The starting design is an antibody Fv modelled against a mostly helical face of HypA, a hydrogenase maturation factor from Gammaproteobacteria.

Target sequence: MHELSLLWSVRETLEEQALEHKFSKVVQVTLEIGRLACVETAALRFCFDTVMKDSLAENAELVILEIKGVGICRQCGERSEMESLYIPCTHCGSLHVELVQGIGMKIKDLIVI

Starting design: VH: QVQLQESGPGLVKPSETLSLTCTVSGFSFLFVKGHWVRQAPGKGLEWLGVINVNGDTHYNTPFTSRLTISVDTSKNQFSLKLSSVTAADTAVYYCARERLGAIDHWGQGTLVTVSS VL: EIVLTQSPDFQSVTPKEKVTITCRASQSIIFLLHWYQQKPDQSPKLLIKHASMLASGIPSRFSGSGSGTDFTLTINSLEAEDAATYYCQQSFSSRGTFGQGTKLEIK

All structures and binding outcomes here come from computation, with nothing measured. Residues are numbered sequentially along each chain.

Heavy-chain Ser28, Leu30 and Phe31 gather around target Leu19, while heavy-chain Leu100 lies against target Trp8, Arg11 and Glu12. Heavy-chain Arg99 and Lys33 form salt bridges with target Glu12 and Asp54, respectively. Light-chain His50 and Met53 meet target Trp8, and light-chain Phe31 and Leu32 rest on the helix carrying target Thr50. Each candidate is made from the best design so far, called the working design, and compared with it.

## Candidate 1

Does heavy-chain Leu30Thr leave binding intact? Yes, and it is predicted to improve it. Both side chains pack against target Leu19 from CDR-H1, so the contacts do not explain the gain. The smaller, more polar threonine may suit a partly exposed position. The edit is carried forward.

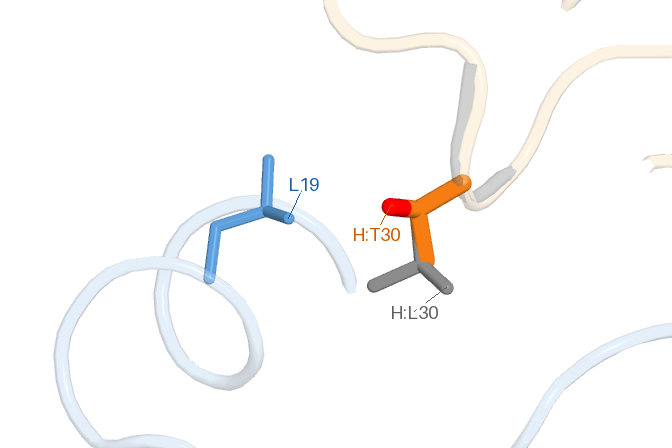
Heavy-chain Leu30Thr beside target Leu19, with the old side chain gray, the new one orange and target residues blue. Each close-up shows one of several predicted models, with close polar atoms joined by dashes; the text counts only contacts that most of the models share.

## Candidate 2

True or false: heavy-chain Phe31Tyr would favor binding? False; it is predicted to disfavor binding strongly. This CDR-H1 phenylalanine nestles among target Glu15, Ala18, Leu19 and Leu56, whereas the tyrosine variant has no reliable placement. The added hydroxyl may be hard to accommodate in this largely nonpolar patch. Phenylalanine stays.

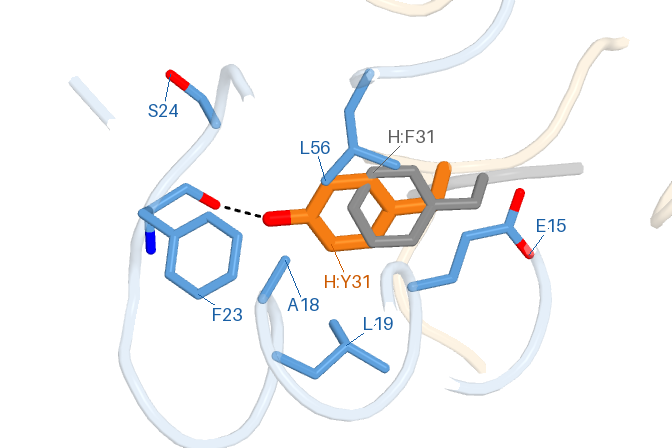
Heavy-chain Phe31Tyr with target residues including Glu15, Ala18, Leu19 and Leu56.

## Candidate 3

Is light-chain Met53Gln an improvement over the working design? No, it is a large predicted step backward. The CDR-L2 methionine lies across target Leu4, Ser5 and Trp8, and with glutamine the complex becomes uncertain. Glutamine has similar reach, but its polar amide probably suits leucine and tryptophan less well. The edit is dropped.

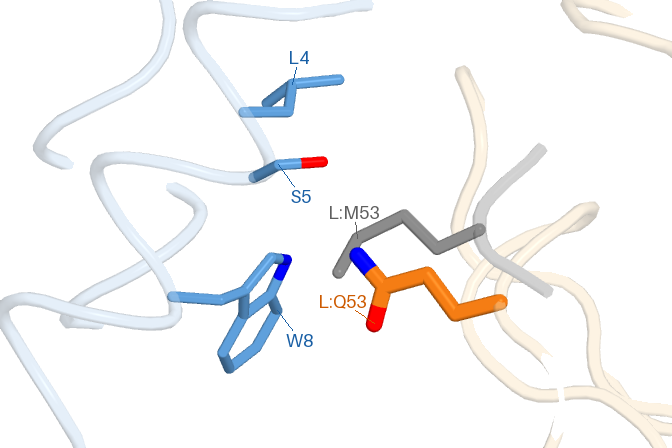
Light-chain Met53Gln with target Leu4, Ser5 and Trp8.

## Candidate 4

Does heavy-chain Phe31Met weaken or strengthen the grip on the target? It greatly weakens the predicted grip. No dependable arrangement replaces the ring's packing around target Ala18, Leu19 and Leu56. Methionine is also nonpolar, which suggests that the flat, rigid shape of phenylalanine matters too. The working design is unchanged.

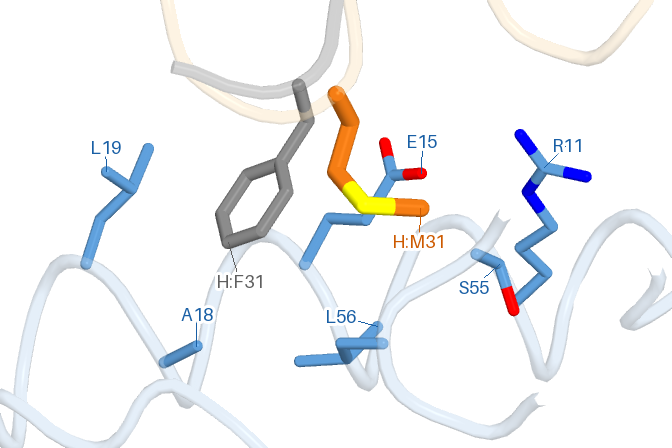
Heavy-chain Phe31Met overlaid on the earlier design's pose, near target Glu15, Ala18, Leu19 and Leu56.

## Candidate 5

Does light-chain Ile30Phe + Ser52Arg leave binding intact? No, it severely impairs modelled binding. Beforehand, Ile30 in CDR-L1 only grazes target Thr50, and Ser52 in CDR-L2 just reaches target Met1. The variant cannot be placed with confidence. Either larger side chain might crowd the interface, but their effects cannot be separated. Neither edit is kept.

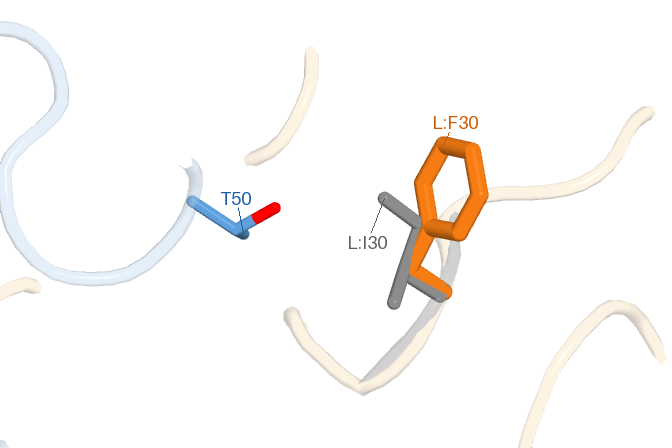
Light-chain Ile30Phe overlaid on the earlier design's pose, beside target Thr50.

## Candidate 6

True or false: light-chain Met53Arg would favor binding? False; computed binding is far worse. Methionine's contacts with target Leu4, Ser5 and Trp8 give way to an unresolved binding arrangement. Together with the glutamine result, this suggests that the spot prefers a nonpolar side chain to a polar or charged one. Methionine stays.

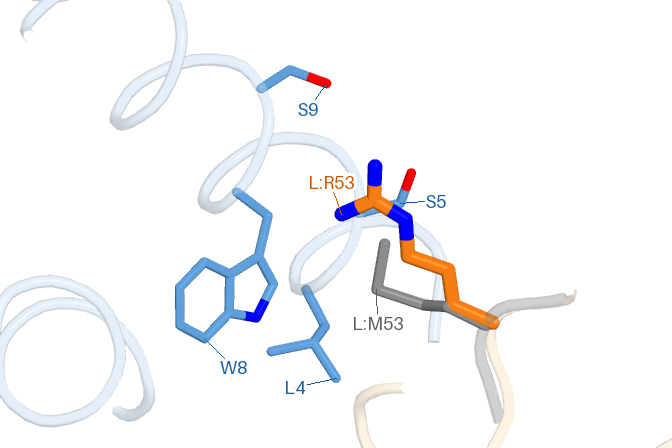
Light-chain Met53Arg overlaid on the earlier design's pose, with target Leu4, Ser5, Trp8 and Ser9.

## Candidate 7

Is heavy-chain Thr30Tyr + Arg99His an improvement? No, it is predicted to be a major setback. In the working design, Thr30 touches target Leu19, and Arg99 in CDR-H3 both packs against target Glu12 and pairs with its charge. The variant yields no trustworthy complex. Histidine, shorter and mostly neutral, is unlikely to preserve that salt bridge, although the bulky tyrosine could also be responsible. Both edits are dropped.

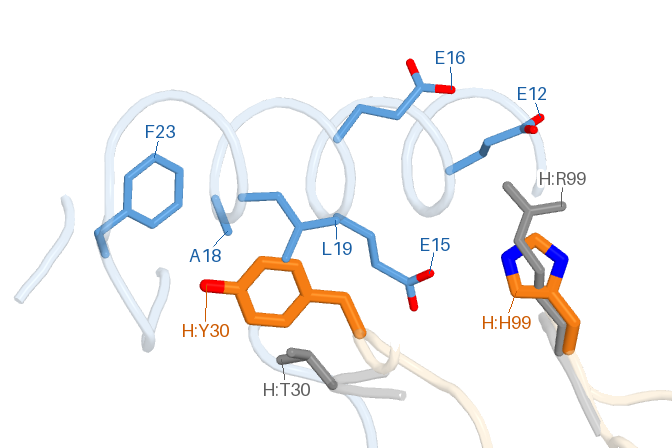
Heavy-chain Thr30Tyr + Arg99His overlaid on the earlier design's pose, near target Glu12, Glu15, Glu16 and Leu19.

## Candidate 8

Does heavy-chain Leu100Asp weaken or strengthen the grip? It is expected to weaken it sharply. The CDR-H3 leucine fits against target Trp8, Arg11 and Glu12, while the aspartate variant finds no convincing position. Although target Arg11 offers an opposite charge, aspartate probably sacrifices nonpolar packing and may be repelled by target Glu12. Leucine is retained.

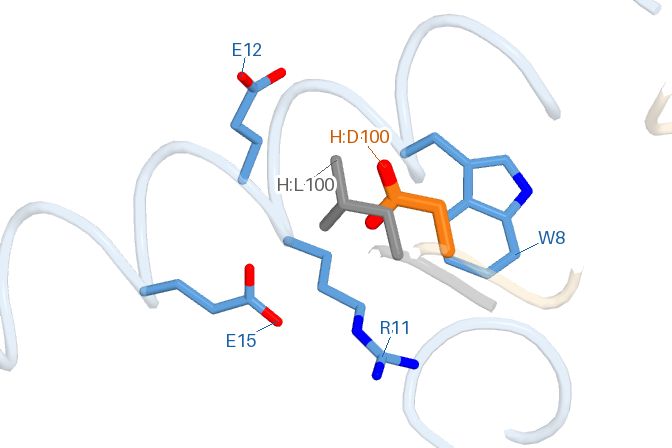
Heavy-chain Leu100Asp with target Trp8, Arg11, Glu12 and Glu15.

## Candidate 9

Does light-chain Ser52Asn leave binding intact? Yes, and predicted binding improves. Serine only brushes target Met1, whereas the longer asparagine brushes both Met1 and Leu4. The extra reach may help, though such faint contacts explain little. The edit joins the working design.

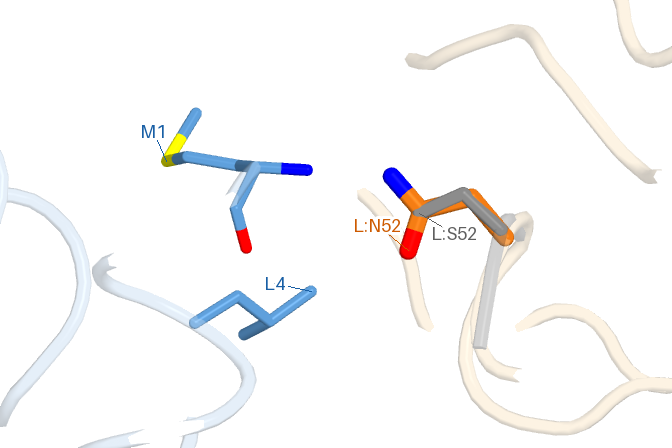
Light-chain Ser52Asn with target Met1 and Leu4.

## Candidate 10

True or false: heavy-chain Gly101Ala would favor binding? True, according to the prediction. The CDR-H3 glycine makes only glancing contact with target Trp8 and Arg11, but alanine settles against Trp8. Light-chain Phe31 and Leu32 also gain packing on that tryptophan. The added methyl group plausibly fills a small gap and may steady the loop. Alanine is carried forward.

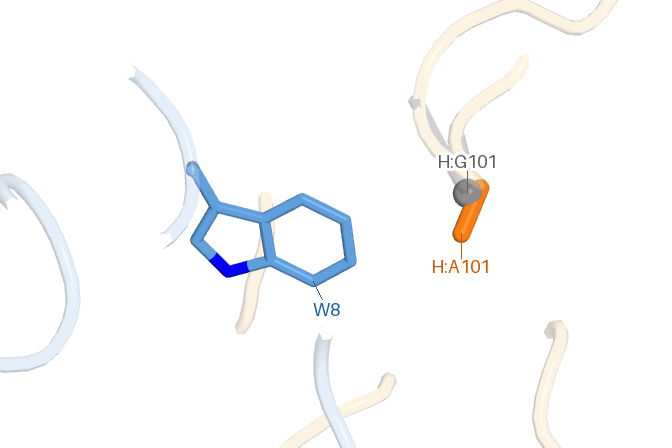
Heavy-chain Gly101Ala beside target Trp8.

## Candidate 11

Is light-chain Leu32Asp an improvement? No, its predicted binding is on par. This CDR-L1 position trades packing on target Trp8 for a salt bridge with target Lys53. Meanwhile, light-chain Phe31 loses its packing against target Trp8, Cys47 and Thr50. The new charge pair and the lost packing appear to cancel, and the working design keeps leucine.

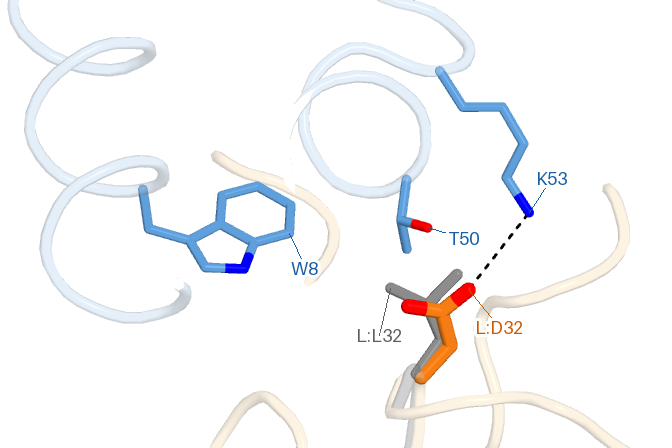
Light-chain Leu32Asp with target Trp8, Thr50 and Lys53.

## Candidate 12

Does heavy-chain Phe31Arg weaken or strengthen the grip? It weakens the modelled grip drastically. Phenylalanine has a defined seat among target Glu15, Ala18, Leu19 and Leu56, but arginine leaves the antibody's placement in doubt. Any attraction to target Glu15 seems insufficient to replace the ring. As with tyrosine and methionine, the likely problem is a poorer match in shape or polarity. Phenylalanine stays.

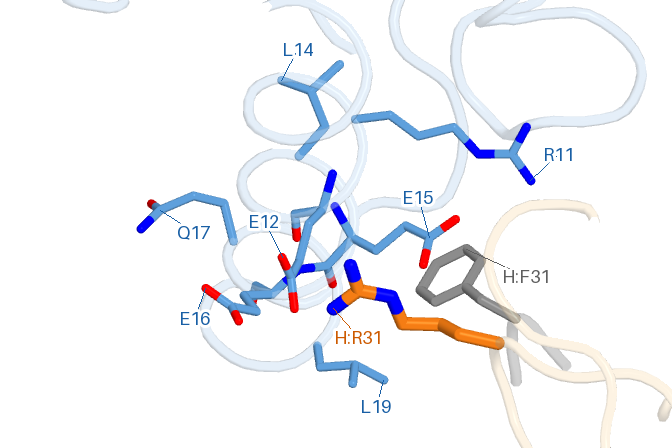
Heavy-chain Phe31Arg overlaid on the earlier design's pose, near target Glu12, Glu15, Glu16 and Leu19.

## Candidate 13

Does light-chain Asn52Leu + Ser94Lys leave binding intact? Yes, and it improves computed binding. Leucine packs against target Met1, which asparagine only skims. In CDR-L3, a serine with no consistent target contact becomes a lysine that forms a salt bridge with target Asp54. Both pairings make chemical sense, one nonpolar and one between opposite charges, but neither can be credited alone. Both edits are carried forward.

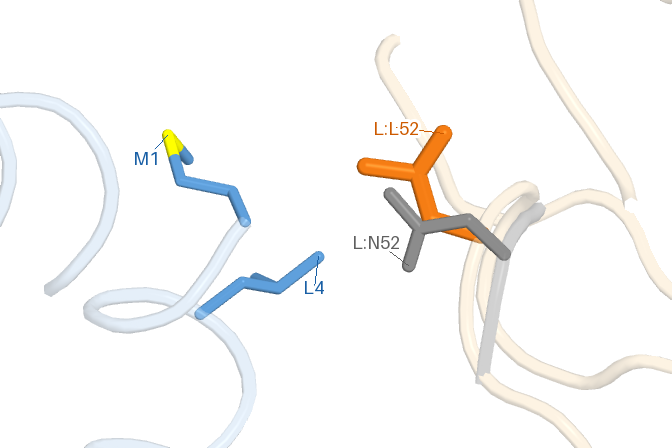
Light-chain Asn52Leu with target Met1 and Leu4.

## Candidate 14

True or false: light-chain Ile30Asn would favor binding? False; predicted binding is essentially unaffected. Isoleucine now rests against target Thr50, and asparagine keeps that contact while adding a hydrogen bond to it. The bond may only repay the cost of taking the polar groups out of water. Isoleucine is retained.

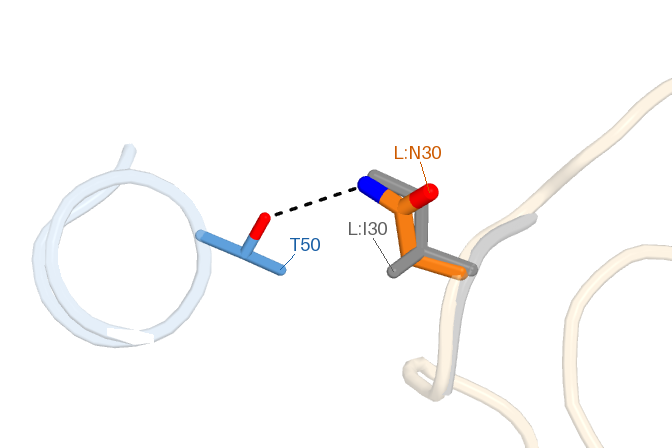
Light-chain Ile30Asn beside target Thr50.

## Candidate 15

Is light-chain Phe31Asp an improvement? No, it is a step backward in predicted binding. The CDR-L1 ring spans target Leu4, Trp8, Cys47, Thr50 and Val51. Aspartate still meets Leu4 and hydrogen-bonds to Trp8, but gives up the rest. Packing also disappears between heavy-chain Arg99 and target Glu12, light-chain Leu32 and target Thr50, and light-chain Met53 and target Ser5. A hydrogen bond apparently cannot replace such broad coverage. The edit is dropped.

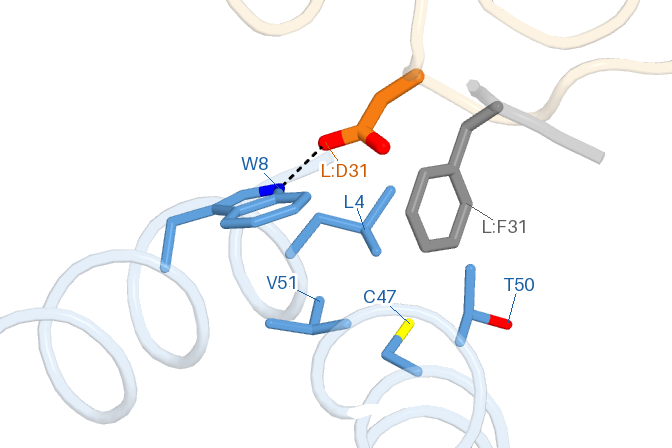
Light-chain Phe31Asp with target Leu4, Trp8, Cys47, Thr50 and Val51.

## What the predictions favor

The best design overall is candidate 13, combining heavy-chain Leu30Thr + Gly101Ala with light-chain Ser52Leu + Ser94Lys. It is predicted to bind far better than the start, and its interface is modelled with confidence.

Final design: VH: QVQLQESGPGLVKPSETLSLTCTVSGFSFTFVKGHWVRQAPGKGLEWLGVINVNGDTHYNTPFTSRLTISVDTSKNQFSLKLSSVTAADTAVYYCARERLAAIDHWGQGTLVTVSS VL: EIVLTQSPDFQSVTPKEKVTITCRASQSIIFLLHWYQQKPDQSPKLLIKHALMLASGIPSRFSGSGSGTDFTLTINSLEAEDAATYYCQQSFSKRGTFGQGTKLEIK

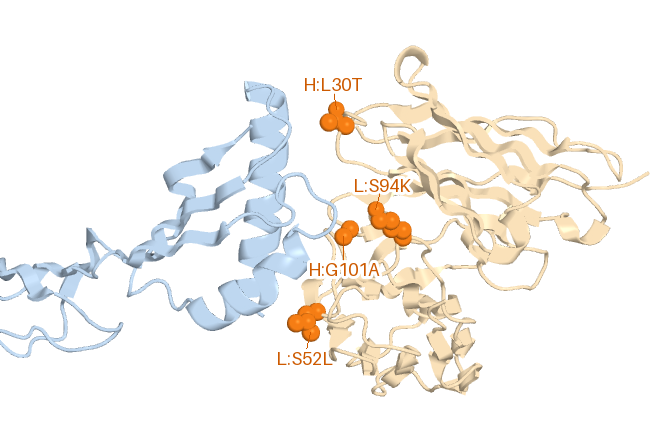
The final complex, with the target pale blue, the binder pale orange and side chains that differ from the start as orange spheres.

The predictions favor a largely nonpolar enclosure for target Trp8, built from heavy-chain Leu100 and the small Ala101 together with light-chain Phe31, Leu32, His50 and Met53. Around target Leu19, they favor phenylalanine at heavy-chain position 31 over every alternative tried, and threonine over leucine at heavy-chain position 30.

Positive side chains meet the target's acids: heavy-chain Arg99 pairs with target Glu12, and light-chain Lys94 with target Asp54, whose starting salt bridge to heavy-chain Lys33 is no longer seen. Light-chain Leu52 offers nonpolar contact to target Met1, and light-chain Phe92 makes a backbone hydrogen bond with target Lys53.

The predictions argue against polar or charged replacements for heavy-chain Leu100 and light-chain Phe31 and Met53. They also disfavor light-chain Ile30Phe + Ser52Arg and heavy-chain Thr30Tyr + Arg99His as pairs. A new hydrogen bond or salt bridge does not guarantee better predicted binding, and the favored designs keep the central packing intact while adding to it.